# Nanobody substitutions against a FeoA-like domain

The target was a ferrous iron transporter FeoA-like domain-containing protein from Pseudomonadota.

Target sequence: MSEEAEIESDIGKIYRILSLRKCPLSQRVSLYTRGIIPGKEIRLRQISPLGDPLIVEINQQTFAINRDMWSCFDLEECRS

Starting nanobody, numbered sequentially along the chain: QVQLVESGGGLVQAGGSLRLSCAASGFSIRNATAHWYRQAPGKEREWVAAISASGGSTHYADSVKGRFTISRDNAKNTVYLQMNSLKPEDTAVYYCNVHARLDPYISMVYWGQGTQVTVSS

In silico complex, binder last:
Amino acid sequence: MSEEAEIESDIGKIYRILSLRKCPLSQRVSLYTRGIIPGKEIRLRQISPLGDPLIVEINQQTFAINRDMWSCFDLEECRS
Amino acid sequence: QVQLVESGGGLVQAGGSLRLSCAASGFSIRNATAHWYRQAPGKEREWVAAISASGGSTHYADSVKGRFTISRDNAKNTVYLQMNSLKPEDTAVYYCNVHARLDPYISMVYWGQGTQVTVSS
């Protein structure tokens, strides 16, 4: 949903995952398998040089996920 | 244990060549994309090169095009960076970065510890 500029402003911020219900079922299952679930904190570390994938950090692990996948997260920014 | 270990760095005179290796253990690079990054003293880490899982697609930063070649040997679980016509401005710590596919949507991201390349004038 977000434009490229909005995603770039998300870099470095920590979010709490509120919900993944907007994510298609197959993507949601993939996320759950990796511990990327509601209640967890996730940080957008960087955008890859070609604009995709996004590099995220959660549970002290680093993953690459598609921009579309980030767009389906329902997120709340954590206070620093 | 999952690990990426870079090697092949060192001191070389301008105009010279070096070949860096990034050996993976604990996972297969067969379905992984691979990248080289570098970080010069006092500068931000910058992307250098990328290679697709099949090896059929390669990409380079403008500053290294024509001089550097990224390659892979999946049987040896290793990624390479051939660096020719080296310049003092290529001096940096070089890092291997691998995106190992977990499923169609998500890859695990691994980094090596880096290997120093120093190009003397």

Every structure and binding effect described here was predicted by computation, not measured.

## Arg102 and His105

With arginine in place of Leu102 and histidine in place of Tyr105, both in CDR3, computed binding fell sharply. The leucine had touched the target's Arg34 and Phe63, and the tyrosine its Ser26, Gln27 and Met69. The variant could not be placed reliably, perhaps partly because Arg102 brought like charges together.

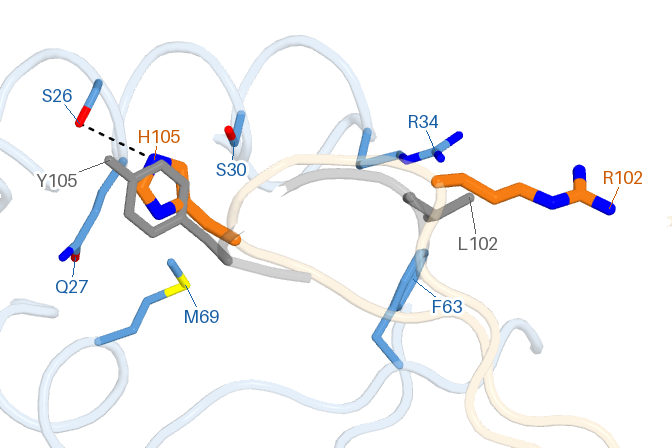
Arg102 and His105 near the target's Arg34, Phe63 and Ser26, with old side chains gray, new ones orange and target residues blue. In every panel, a dashed line is a polar contact in that particular model; a bond that most other predictions lack is treated as absent in the text.

## Ile30 and Leu99

Isoleucine in place of Arg30 in CDR1 and leucine in place of His99 in CDR3 were predicted to improve binding, and became the baseline. Binder position 30 made no lasting contact either way. Leu99 kept the target's Ala64 and added its Pro53, suggesting a good nonpolar match. The binder's Tyr105 also gained a backbone hydrogen bond with target Asn66.

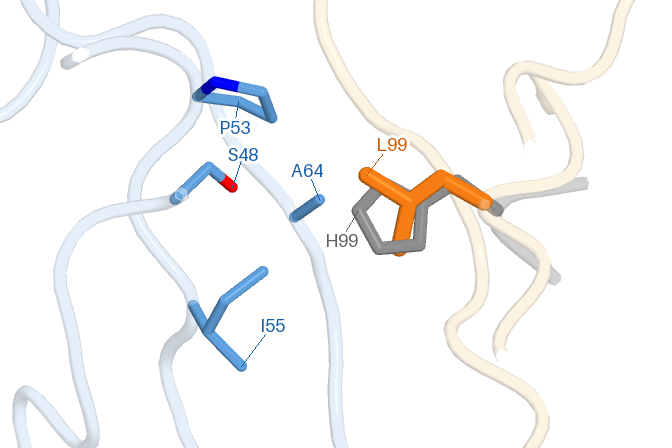
Leucine in place of His99, near the target's Pro53 and Ala64.

## Ile35 and Trp109

The calculation strongly disfavored isoleucine in place of His35 in CDR1 with tryptophan in place of Val109 in CDR3. His35 had only grazed the target's Pro49, whereas Val109 had nestled against its Ile55, Thr62, Phe63 and Ala64. No dependable complex emerged, possibly because tryptophan was too bulky there.

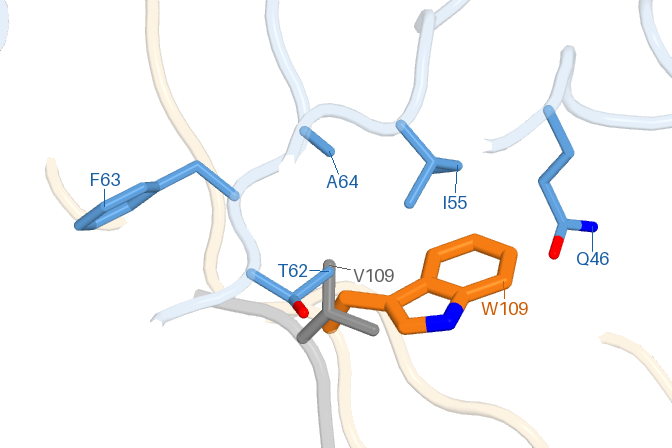
Tryptophan in place of Val109, near the target's Ile55 and Phe63.

## Asn109

Asparagine in place of Val109, alone, weakened predicted binding. It still touched the target's Ile55 and hydrogen-bonded to Thr62, but lost Phe63, Ala64 and valine's backbone pairing with Thr62. A polar amide seemed a poor fit for this largely nonpolar strand surface.

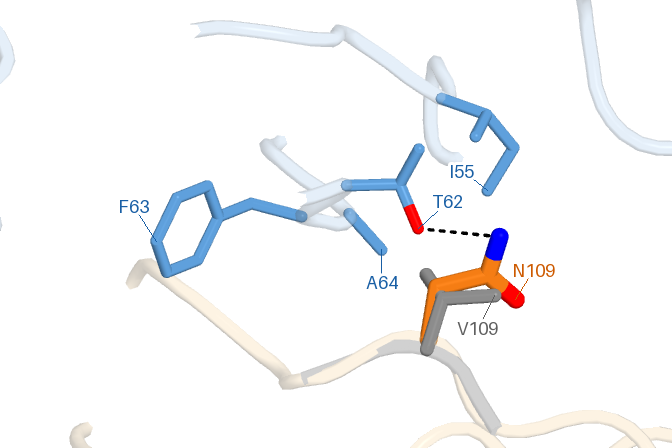
Asparagine in place of Val109, beside the target's Thr62 and Phe63.

## Thr28, His99 and Pro100

A variant with threonine in place of Ser28, histidine in place of Leu99 and proline in place of Ala100 came out far behind in the prediction. Binder positions 28 and 100 still had no steady partner. The contact with target Pro53 and Tyr105's bond to target Asn66 both disappeared, and proline may also have constrained CDR3.

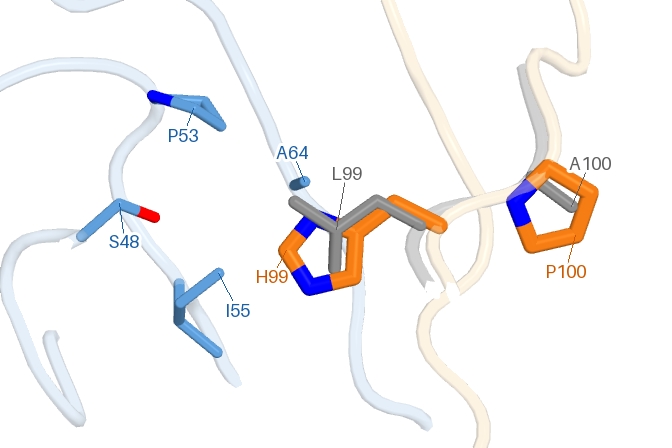
Histidine in place of Leu99 and proline in place of Ala100, near the target's Pro53 and Ala64.

## Ile105 and Asn109

Computed binding went down steeply with isoleucine in place of Tyr105 and asparagine in place of Val109. No arrangement was credible. Asparagine alone had cost less, so removing the ring that covered the target's Ser26, Gln27 and Met69 probably added to the damage.

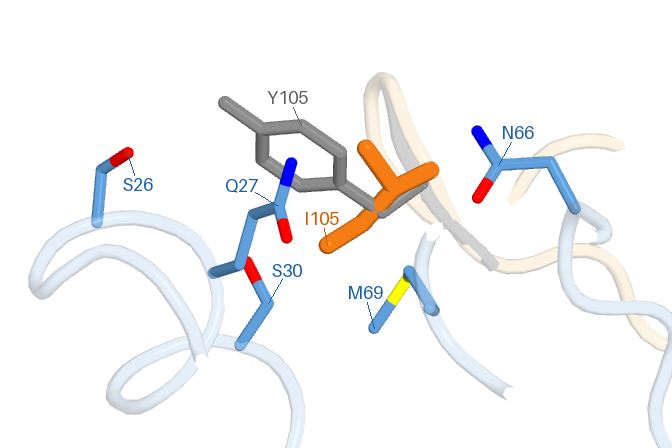
Isoleucine in place of Tyr105, near the target's Ser26, Gln27 and Met69.

## Arg52

Arginine in place of Ser52 in CDR2 strengthened predicted binding and was carried forward. Serine had lacked a steady contact, while arginine reached the target's Leu50, plausibly through its long hydrocarbon stem. The binder's Ala50 and His35 also settled against that loop, although Leu99 lost target Ala64 and Leu102 lost target Phe63.

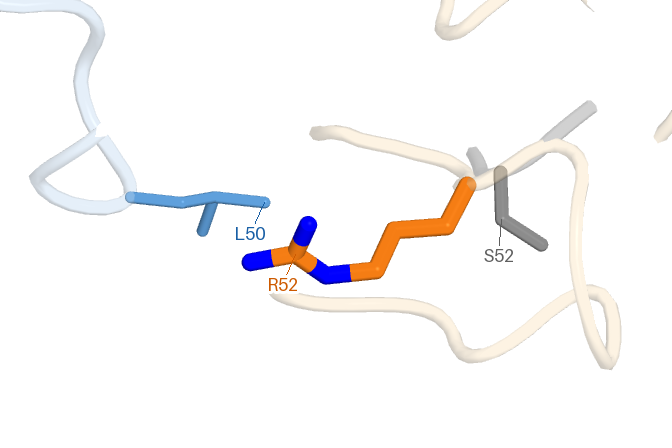
Arginine in place of Ser52, beside the target's Leu50.

## Phe99, Phe105 and Arg107

Phenylalanine in place of both Leu99 and Tyr105, with arginine in place of Ser107, was heavily disfavored by the calculation. Phe99 added the target's Ser48 and Ile55, and Arg107 hydrogen-bonded to its Asn66, while Phe105 lost the bond to its Ser26. These mostly expanded contacts did not explain so large a drop.

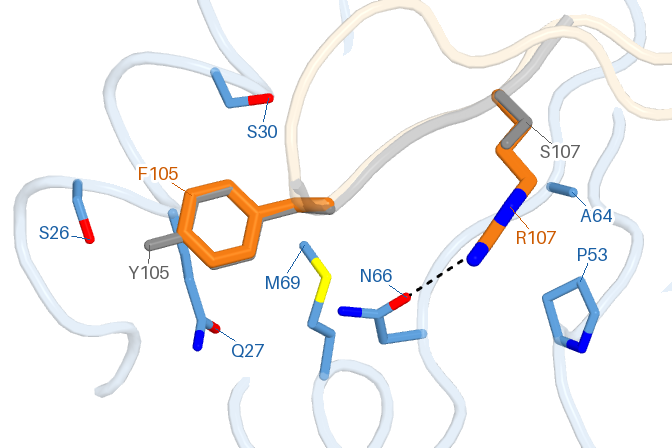
Phenylalanine in place of Tyr105 and arginine in place of Ser107, near the target's Ser26 and Asn66.

## Glu105 and Ile107

Predicted binding was much weaker with glutamate in place of Tyr105 and isoleucine in place of Ser107. Serine had paired its backbone with the target's Ala64, and the variant's position was now uncertain. Charged glutamate may have been a poor replacement for a ring lying against the target's Met69.

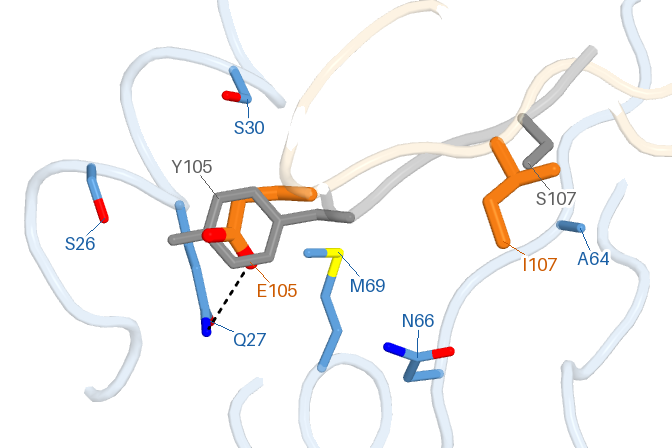
Glutamate in place of Tyr105 and isoleucine in place of Ser107, near the target's Met69 and Ala64.

## Leu106

Leucine in place of Ile106 in CDR3 was predicted to impair binding. It retained the target's Ser30, Leu31 and Arg34 but traded Phe63 for Ile36 and Ile65. The binder's Asp103 also lost its salt bridge with target Arg34. Since the two side chains are isomers, shape apparently mattered beyond hydrophobicity.

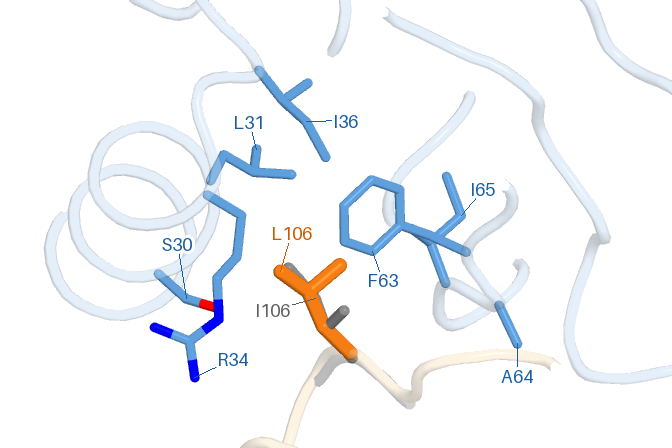
Leucine in place of Ile106, among the target's Leu31, Arg34 and Phe63.

## Tyr52, Tyr107 and Gln109

Tyrosine in place of both Arg52 and Ser107, plus glutamine in place of Val109, lowered computed binding greatly. Tyr52 kept the target's Leu50, and Tyr107 leaned on its Ala64. Gln109, like asparagine earlier, lost the target's Phe63 and Ala64, making it a plausible contributor.

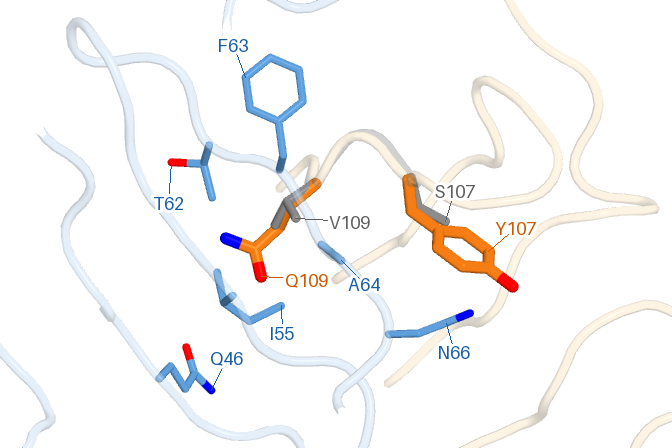
Glutamine in place of Val109 and tyrosine in place of Ser107, near the target's Phe63 and Ala64.

## Tyr99, Trp105 and Arg108

The variant with tyrosine in place of Leu99, tryptophan in place of Tyr105 and arginine in place of Met108 came out ahead in the prediction and became the baseline. Tyr99 spanned the target's Ser48, Pro53, Ile55 and Ala64, where leucine had touched only Pro53. Trp105 gave up the hydrogen bond to target Ser26 but extended to Ser30. Arg108 stayed against target Phe63 and hydrogen-bonded to Gln61. Broader coverage probably helped, though no single substitution could be credited.

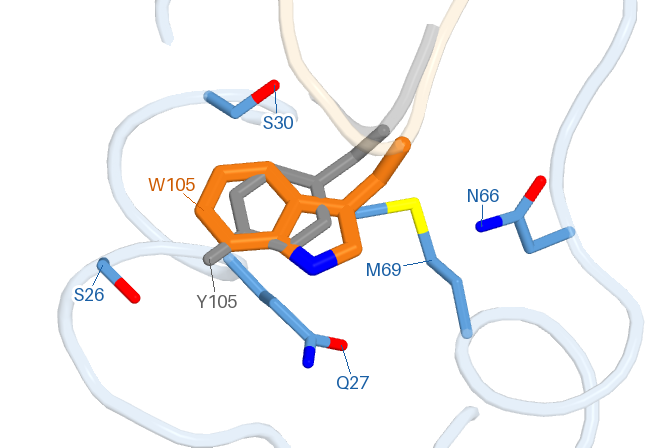
Tryptophan in place of Tyr105, beside the target's Ser26, Gln27, Ser30 and Met69.

## Tyr50 and Val106

Tyrosine in place of Ala50 in CDR2 and valine in place of Ile106 made predicted binding far weaker. Tyr50 still met the target's Leu50, but the binder's Arg52 no longer did. Valine, one carbon shorter, kept target Phe63 and Ile65 while losing Ser30, Leu31, Arg34 and Met69, suggesting an underfilled pocket.

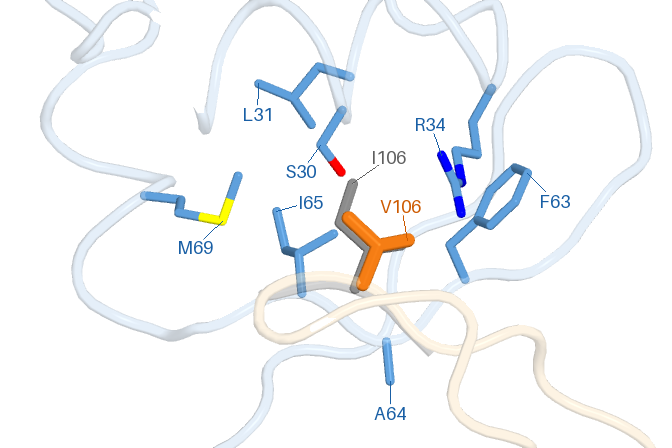
Valine in place of Ile106, near the target's Leu31, Phe63 and Ile65.

## Val50 and Asp99

Computed binding dropped markedly with valine in place of Ala50 and aspartate in place of Tyr99. Val50 merely brushed the target's Leu50, which again lost contact with the binder's Arg52. Short, charged Asp99 hardly reached the target's Pro53 and Ala64, presumably ill suited to that nonpolar patch.

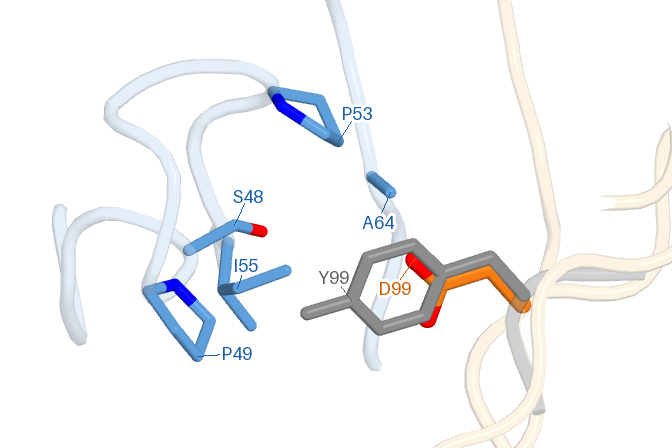
Aspartate in place of Tyr99, near the target's Pro53 and Ala64.

## Gly99 and Ser109

Glycine in place of Tyr99 together with serine in place of Val109 was predicted to impair binding severely. Both original residues had touched the target's Ile55 and Ala64. Shrinking them likely stripped that surface of its cover, and no trustworthy complex remained.

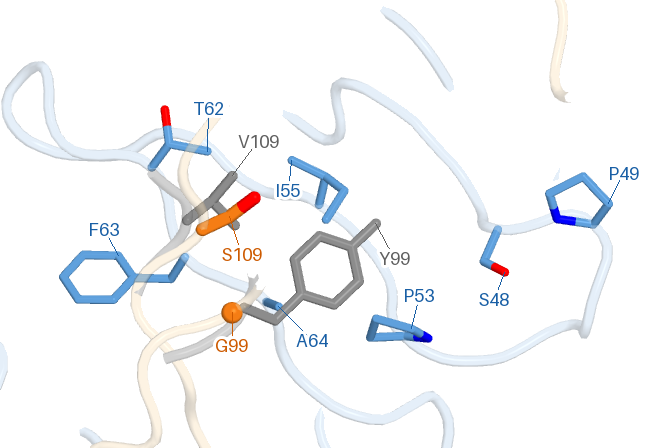
Glycine in place of Tyr99 and serine in place of Val109, near the target's Ile55 and Ala64.

## Ser99 and Pro102

Serine in place of Tyr99 and proline in place of Leu102 fell far behind in the prediction. The binding geometry was unresolved. Serine lacked the ring's reach, and proline may have distorted the loop where leucine had met the target's Arg34 and Phe63.

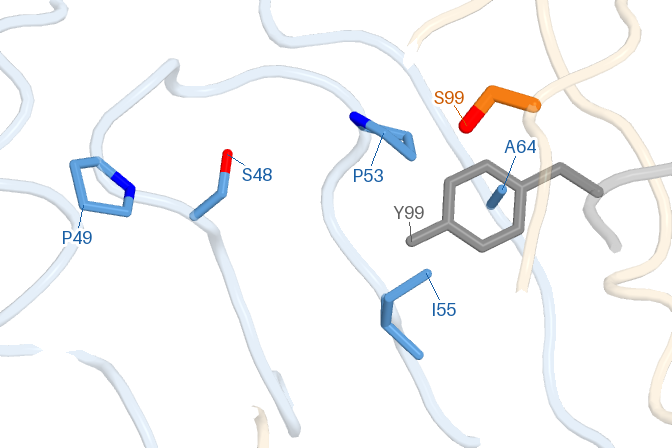
Serine in place of Tyr99, near the target's Ser48, Pro53 and Ile55.

## Arg99, Ala106 and Thr107

The calculation weighed heavily against arginine in place of Tyr99, alanine in place of Ile106 and threonine in place of Ser107. The nanobody had no well-defined placement. Alanine probably left a cavity by the target's Leu31 and Phe63, while arginine brought charge toward its nonpolar Pro53 and Ile55.

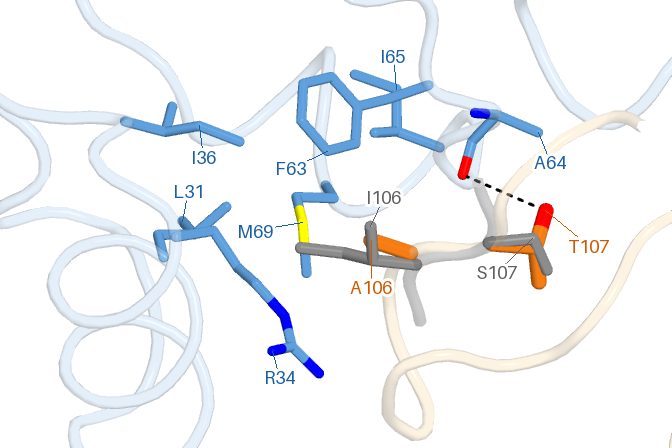
Alanine in place of Ile106 and threonine in place of Ser107, near the target's Leu31, Phe63 and Ala64.

## Asp102, Asn103 and Phe105

With aspartate in place of Leu102, asparagine in place of Asp103 and phenylalanine in place of Trp105, computed binding plunged. Asp103 had hydrogen-bonded to the target's Ser30 and formed a salt bridge with its Arg34. Moving the charge one position while reducing nonpolar bulk may explain why no convincing complex appeared.

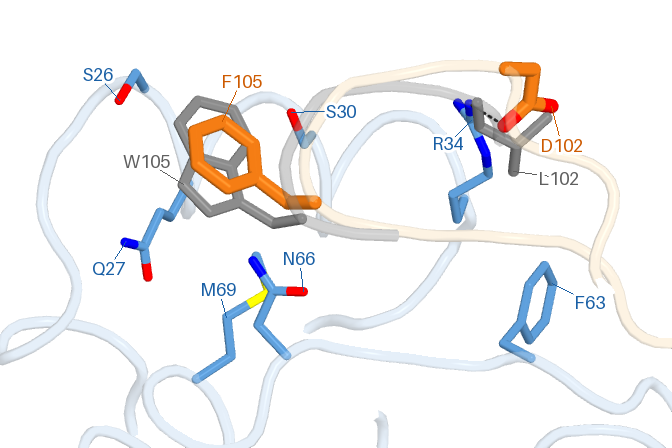
Aspartate in place of Leu102 and phenylalanine in place of Trp105, near the target's Arg34 and Met69.

## Leu99, Ala107 and Glu108

Predicted binding was weaker with leucine in place of Tyr99, alanine in place of Ser107 and glutamate in place of Arg108. Ala107 preserved the backbone bond to the target's Ala64. However, Leu99 lost target Ser48 and Ile55, and Glu108 held neither Gln61 nor Phe63, so either could have contributed.

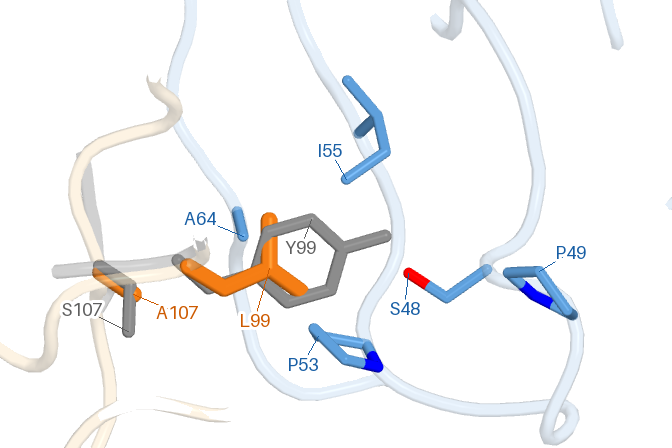
Leucine in place of Tyr99 and alanine in place of Ser107, near the target's Ile55 and Ala64.

## The final design and the target's preferences

The best design carried Ile30, Arg52, Tyr99, Trp105 and Arg108. Its interface was modelled confidently, and its predicted binding was far stronger than the starting nanobody's.

Final sequence: QVQLVESGGGLVQAGGSLRLSCAASGFSIINATAHWYRQAPGKEREWVAAIRASGGSTHYADSVKGRFTISRDNAKNTVYLQMNSLKPEDTAVYYCNVYARLDPWISRVYWGQGTQVTVSS

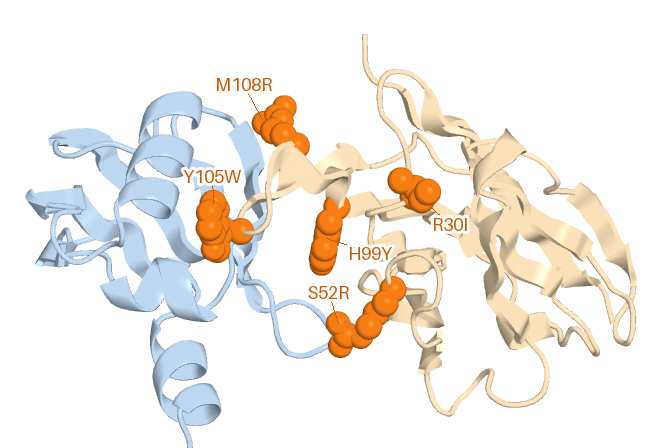
The final complex, with the target pale blue, the binder pale orange and side chains differing from the start as orange spheres.

The predictions favored an interface carried mainly by CDR3. Single substitutions supported keeping isoleucine at binder position 106, between the target's helix and strand, and valine at 109, against the strand. They also supported arginine at 52, reaching the target's Leu50 loop.

Evidence from combined substitutions favored tyrosine at binder position 99 over the target's Pro53 and Ile55, a large aromatic at 105 beside its Met69, and arginine at 108 near its Gln61. The best design also retained Leu102 and Asp103 against target Arg34, a small Ala50, and backbone bonds from Trp105, Ser107 and Val109 to target Asn66, Ala64 and Thr62.

The calculation disfavored reshaping binder position 106 or putting a polar amide at 109. Variants with small or charged residues at 99, nonaromatic residues at 105, or larger residues at 50 also fell behind, though always alongside other changes.